Minibinder swaps against human KIAA0992

The binder covers a patch of human KIAA0992 made of a glycine- and serine-rich N-terminal tail, the neighbouring strands and the loops around them. It is a 73-residue minibinder that meets this surface with helices 1 and 3.

Target: GSSGSSGFRPHFLQAPGDLTVQEGKLCRMDCKVSGLPTPDLSWQLDGKPVRPDSAHKMLVRENGVHSLIIEPVTSRDAGIYTCIATNRAGQNSFSLELVVAAKESGPSSG

Starting binder: NLSQKDRELIQDAFVLALKLAGGDEKLMKLAKSIMEKFIDRVVKSEEDKKDLLEGINAYFNEMIKMDKEKAAQ

Predicted complex (target, then binder):
Amino acid sequence: GSSGSSGFRPHFLQAPGDLTVQEGKLCRMDCKVSGLPTPDLSWQLDGKPVRPDSAHKMLVRENGVHSLIIEPVTSRDAGIYTCIATNRAGQNSFSLELVVAAKESGPSSG
Amino acid sequence: NLSQKDRELIQDAFVLALKLAGGDEKLMKLAKSIMEKFIDRVVKSEEDKKDLLEGINAYFNEMIKMDKEKAAQ
């Protein structure tokens, strides 16, 4: 980012669409965002902040790329994800739905 | 003086033009030139003009950098 300019509010140059991922597998949500100064990103699931932990990792990569990685995906991870990018010039967001497909393995409940 | 809404419109128009250029450096340079000329002619305040032109240039350079690294890698 540059000082002395008016800044540019964030814009998502690439964003993932809706996803279906099998329970127990890895889900990766990559997006690319521009903005001056460099935006801060946060992620929500159904309006609640996604907290980083051993199964939910947020990576900041080069060239404006950000990732939310979920491994292993559980049924509790299903829902509407919103990524919000913010800087002093404004904010922008995108949303996607994650559908979690059940595993085929293991003893049946029946 | 230029309103915040007008600043945002100018900036959003430039961002859209660069998105539509799809990484074509010639189209991106053309879009930048057109936007610079527009700002120079329409924006009255020298302070606003300078600020907007600096922002346009900085944003363009970031977008060129992002596109070149993507294409090269």

Structures and outcomes alike are computed, not measured, with each mutant judged by its modelled interface. Every mutant is made from the running best, and its swaps carry forward only if it takes over that place.

Mutant 1. Scoring of Y59D with M63L places predicted binding far below the starting design. On helix 3, binder Y59 rests against target F8, S34 and L36 and hydrogen-bonds to S34, while binder M63 meets target L13. The mutant cannot be placed reliably. Putting a short acid into a largely nonpolar patch is a plausible cause, though M63L may contribute.

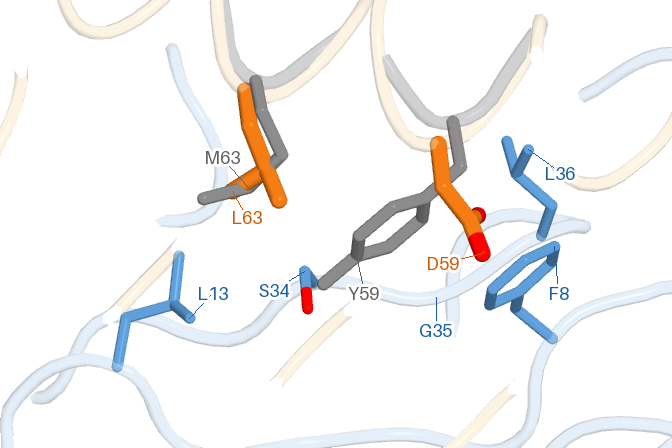
Y59D and M63L laid onto the earlier pose, with old side chains gray, new ones orange and target F8, L13, S34 and L36 blue. Each close-up shows one of several predicted models, with close polar atoms joined by dashes; the discussion ignores those that don't recur across predictions.

Mutant 2. I'd call E54Y with G55D a predicted winner for binding. Both helix 3 positions only graze the target beforehand. Now binder Y54 lies against target S5, and binder D55 hydrogen-bonds to target S5 and the G7 backbone. Binder E62 also picks up target L36. A broad ring and a short hydrogen-bond acceptor may together steady the tail. Both swaps carry forward.

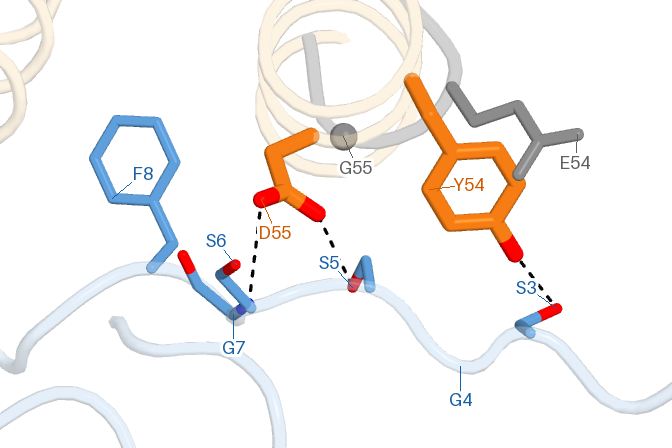
E54Y and G55D beside the target stretch from S3 to F8.

Mutant 3. Logged against the running best, Y59F with M63Y is predicted to be about equivalent. Binder F59 keeps its packing with target F8 and S34 but loses the S34 hydrogen bond, and binder Y63 meets target L13 as methionine does. The ring at 59 seems to matter more than its hydroxyl, although new tail contacts elsewhere could mask a loss. Neither swap is kept.

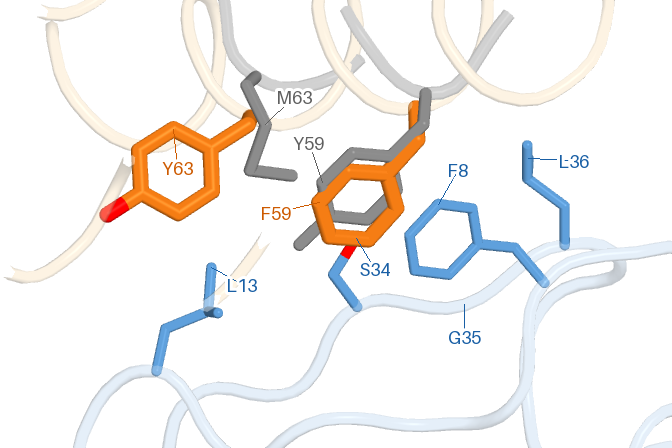
Y59F and M63Y with target F8, L13, S34 and L36.

Mutant 4. V15N with E69N is likely a large setback. In the running best, binder V15 on helix 1 sits against target F8 and H11, and binder E69 touches target N63. No dependable pose emerges afterward. A polar amide probably suits those two rings less well than valine does, but the swaps are not tested separately.

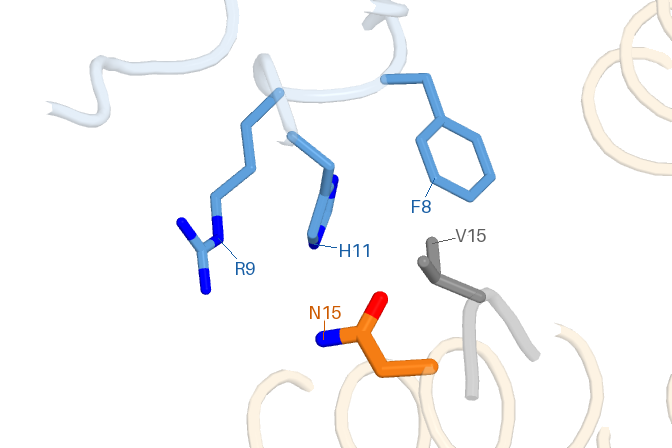
V15N overlaid on the earlier pose, near target F8, R9 and H11.

Mutant 5. With Y59R, E62R and E69Q, predicted binding goes down sharply. The original helix 3 residues contact target F8 and S34, L36, and N63, respectively, and the mutant's placement is uncertain. I suspect that two charged arginines cover the nonpolar surface around target F8 and L36 poorly.

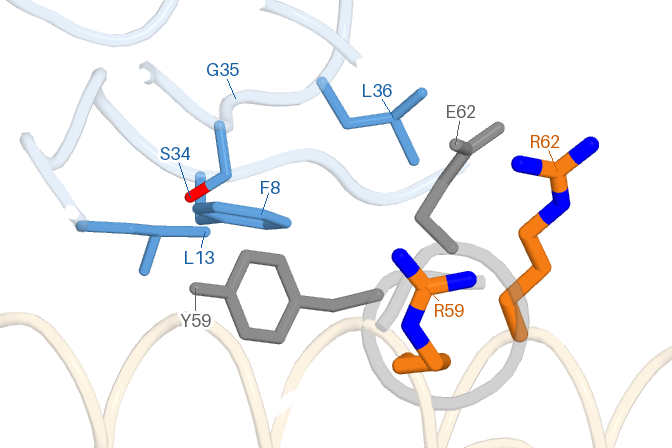
Y59R and E62R with target F8, L13, S34 and L36.

Mutant 6. Scoring of K19D with I56Q puts modelled binding roughly level with the running best. Binder K19 leans on target L13, whereas D19 finds no lasting partner. Binder position 56 only brushes target F8 either way. Neither side chain appears central to the interface, and neither swap is kept.

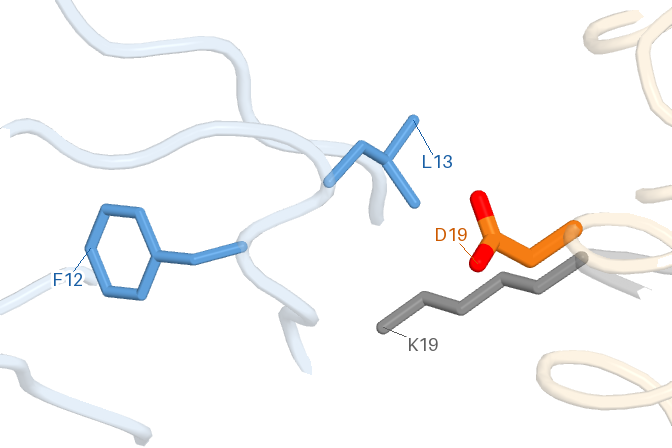
K19D beside target F12 and L13.

Mutant 7. I'd call the helix 1 set D6T, E8Q, Q11I and V15I a heavy loser for predicted binding. Beforehand, binder E8 touches target R9, binder Q11 and V15 both meet target F8, and binder D6 has no stable contact. The mutant has no trustworthy pose. Isoleucine cannot replace the hydrogen bond from binder Q11 to the target G7 backbone, one possible cause among several.

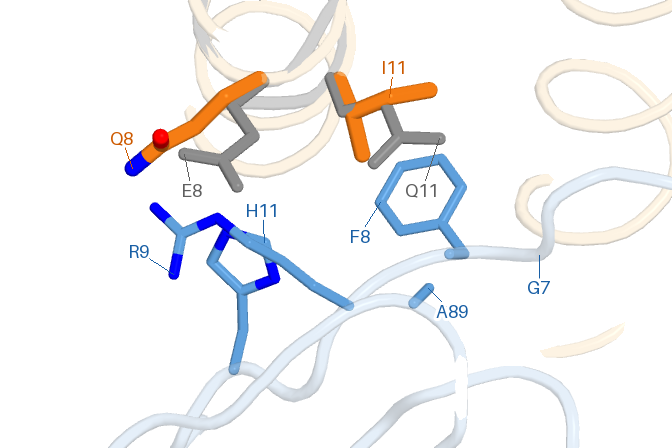
E8Q and Q11I overlaid on the earlier pose, near target G7, F8, R9 and H11.

Mutant 8. The entry for E8D with D55P reads: predicted worse than the running best. Binder D8 still touches target R9. Binder P55 rests against target S6 and F8 but gives up aspartate's hydrogen bonds to target S5 and G7. Those lost bonds, perhaps with strain from a proline in helix 3, are the likelier explanation.

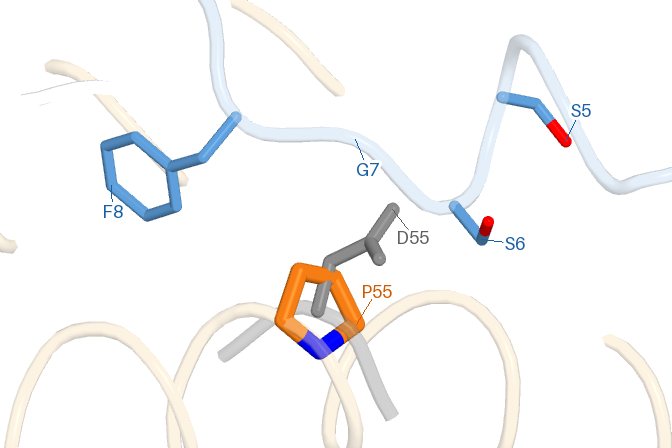
D55P with target S5, S6, G7 and F8.

Mutant 9. Combining Q11A, D55E and E62M is likely a major setback. In the running best, binder Q11 and D55 both hydrogen-bond to the target G7 backbone, and binder E62 lies on target L36. The mutant settles into no convincing pose. Trimming one partner of G7 while lengthening the other may loosen the hold on the tail.

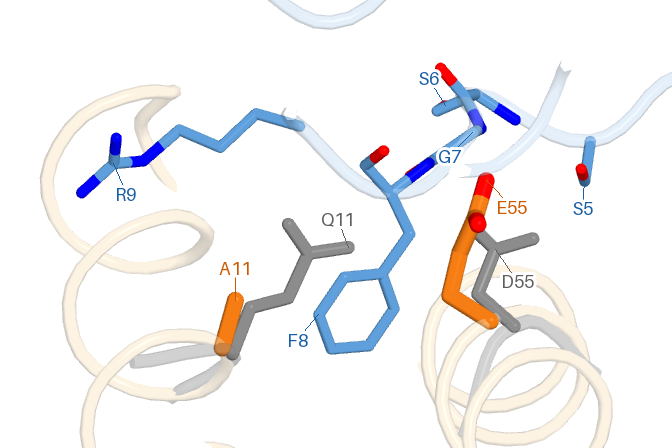
Q11A and D55E overlaid on the earlier pose, along target S5 to R9.

Mutant 10. With E8N, Q11E, D51E and E69A, expected binding goes up. Binder N8 adds hydrogen bonds to target R9. Binder E11 stays against target F8, trading its G7 bond for a salt bridge with R9 and a hydrogen bond to that residue's backbone. Binder E51 and A69 make little or no contact. The gain plausibly comes from surrounding the arginine with complementary polar groups. All four swaps carry forward.

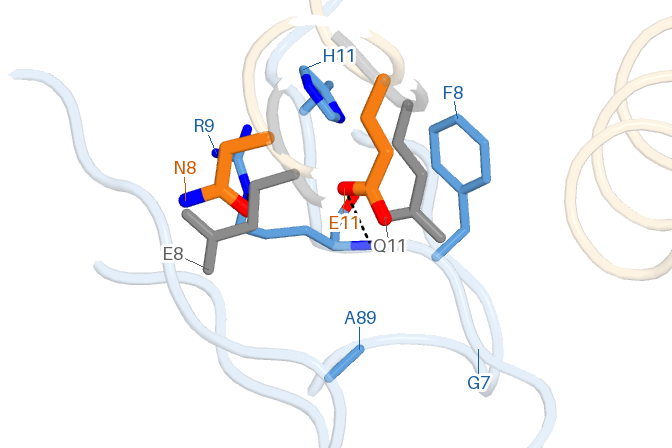
E8N and Q11E with target G7, F8, R9 and H11.

Mutant 11. Scoring of E11R, K19D and Y59Q leaves predicted binding far below the running best. Binder R11 loses the salt bridge to target R9, and binder N8 lets go of it too. Binder Q59 keeps target F8 but loses S34, while binder D19 still meets target L13. Charge reversal near the arginine and removal of the ring are both reasonable suspects.

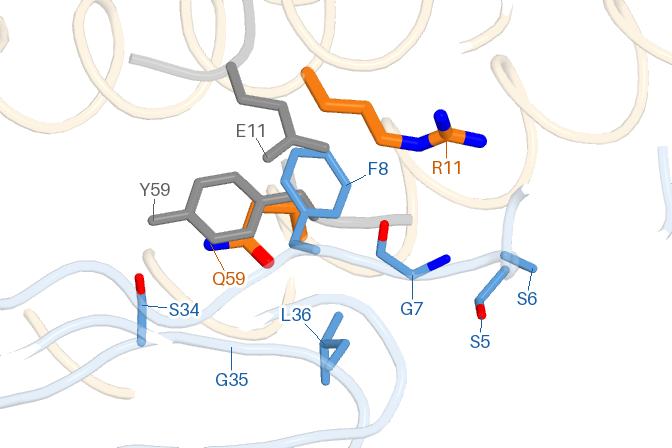
E11R and Y59Q with target G7, F8, S34 and L36.

Mutant 12. I'd call R7P, D55E and A69K a predicted loser by a wide margin. Binder P7 drops arginine's hydrogen bond to the target G7 backbone, and binder E11 loses its bond to the target R9 backbone. Binder E55 still bonds to target G7, and binder position 69 stays peripheral. Proline may disturb helix 1, though the longer acid at 55 could also cost something.

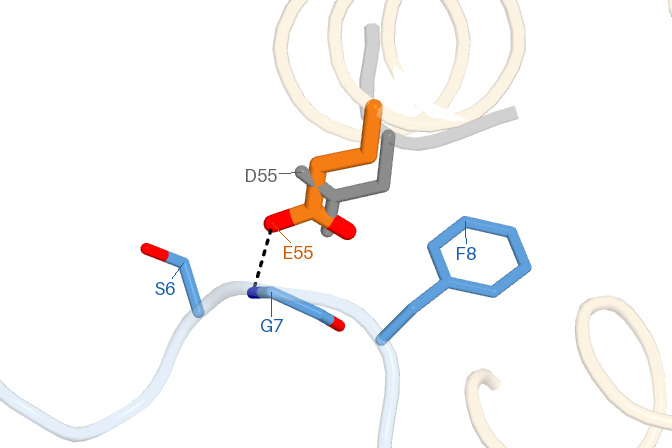
D55E with target S6, G7 and F8.

Mutant 13. Logged against the running best, K68R with K70A is predicted to be better. Near the end of helix 3, binder position 68 has no persistent contact before or after, and binder A70 only skims target K32 and N63. Binder E11 gains packing with target R9, but the contacts do not really explain the result. Both swaps carry forward.

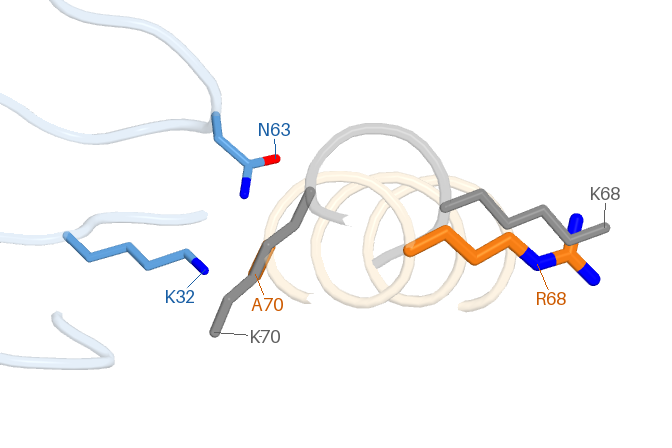
K68R and K70A with target K32 and N63.

Mutant 14. N8Q, D55E and A58Y together are likely a severe setback. Beforehand, binder N8 hydrogen-bonds to target R9, binder D55 bonds to the target G7 backbone, and binder A58 just reaches target L36. The new pose is unreliable. All three side chains grow, so misplaced polar groups or crowding could be responsible.

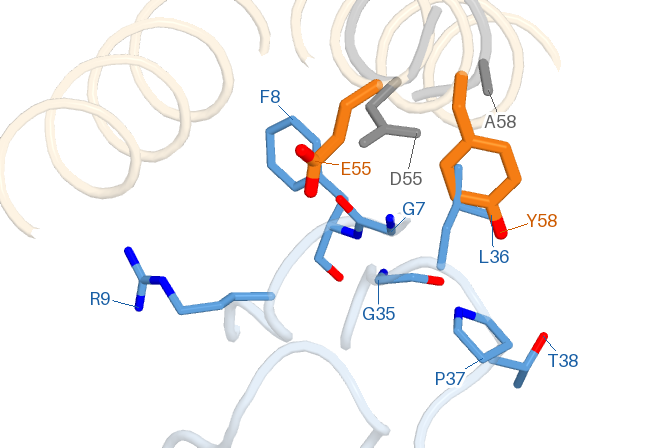
D55E and A58Y overlaid on the earlier pose, near target G7, F8, R9 and L36.

Mutant 15. With V15H, K19R, E51P and M66T, computed binding falls steeply. The replaced residues span the interface: binder V15 meets target F8 and H11, binder K19 meets target L13, binder E51 by now bonds to target S3 and S5, and binder M66 meets target K32 and N63. Without a credible pose, I can only suspect a bulky polar ring at 15, a helix-breaking proline at 51 or lost reach at 66.

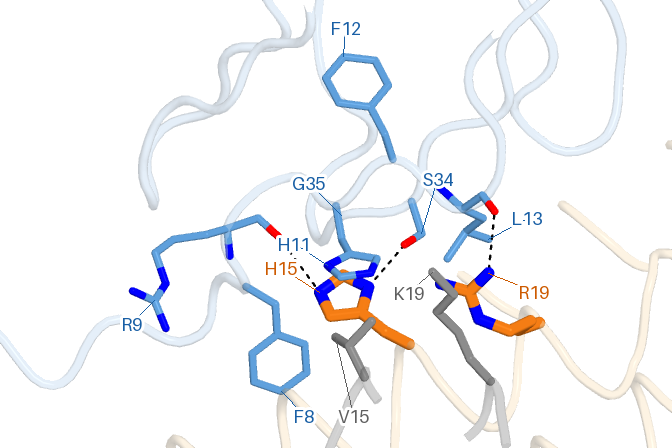
V15H and K19R with target F8, H11, F12 and L13.

Mutant 16. Scoring of D6A, E11L, D12S and A69E puts predicted binding far beneath the running best. Binder E11 and D12 each lose a salt bridge to target R9, and the hydrogen bond from binder D12 to target H11 goes too. The binder adopts a different pose, with its L11 against target F8 and L36 and its positions 6 and 69 out of steady contact. Nonpolar packing apparently cannot replace the paired acids.

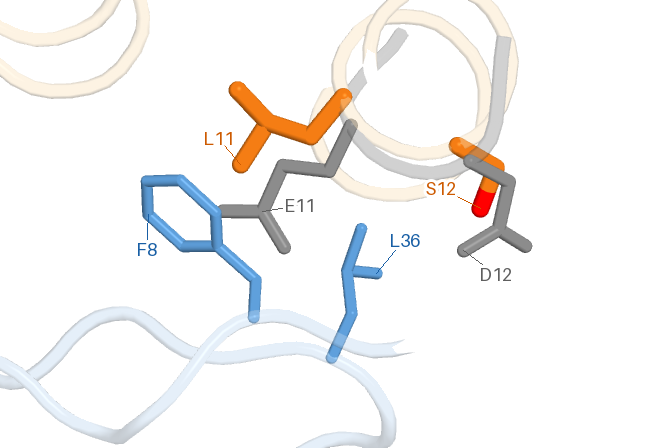
E11L and D12S near target F8 and L36, with the old binder laid onto the new pose.

Mutant 17. I'd call K19V, E62L and A70D a winner for modelled binding. Binder D70 turns a glancing contact into a salt bridge with target K32 and a hydrogen bond to N63. Binder L62 offers target L36 a nonpolar partner in place of an acid. Binder V19 eases away from target L13, which binder M66 now reaches. Charge pairing and better-matched packing may both help. All three swaps carry forward.

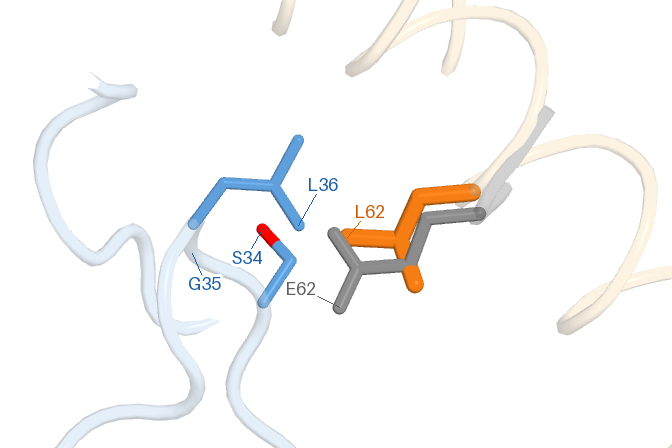
E62L with target S34, G35 and L36.

Mutant 18. The entry for E47Q with I56P reads: predicted far worse than the running best. Binder E47 has no regular target partner and binder I56 only grazes target F8, yet the mutant cannot be positioned with confidence. Lost contacts hardly explain this. Since glutamine at 56 is tolerated in mutant 6, I infer that proline disrupts helix 3.

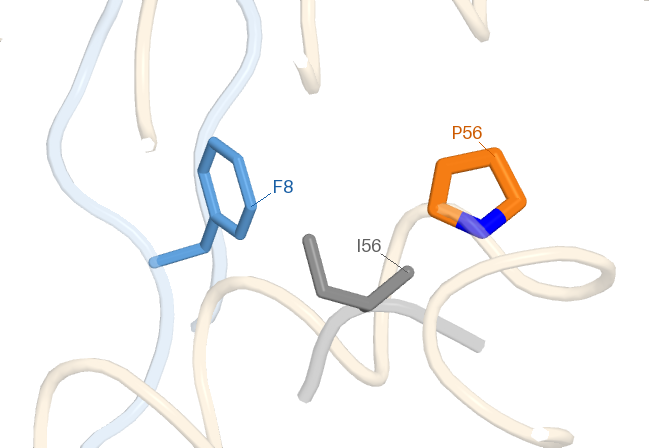
I56P overlaid on the earlier pose, near target F8.

The overall best is mutant 17, which includes the swaps retained from mutants 2, 10 and 13. Its interface is modelled with confidence, and it is predicted to bind far better than the start.

Final binder: NLSQKDRNLIEDAFVLALVLAGGDEKLMKLAKSIMEKFIDRVVKSEEDKKELLYDINAYFNLMIKMDRADAAQ

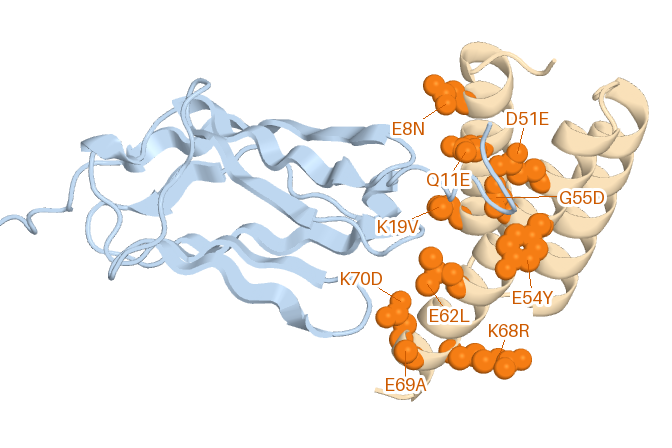
The final complex, with the target pale blue, the binder pale orange and side chains that differ from the start as orange spheres.

The predictions favor a nonpolar centre flanked by matched polar groups. Target F8 is covered by binder F14, V15 and an aromatic ring at 59, where tyrosine or phenylalanine appears to serve. Binder L62 extends that centre to target L36, and binder M63 and M66 extend it to target L13.

On helix 1, they favor acids at binder 11 and 12 and asparagine at 8, all directed at target R9, with binder R7 bonding to the tail backbone. On helix 3, they favor aspartate at 70 for target K32 and N63, and binder E51, Y54 and D55 along the tail. That tail resembles an expression linker, so its contacts may not transfer to the natural protein.

The predictions argue against prolines in either contact helix, removing the acids facing target R9, and replacing binder V15 or the ring at 59 with polar or charged side chains. Every mutant with glutamate at binder 55 also fares far worse. Because all swaps come in groups, each of these single-position preferences remains an inference.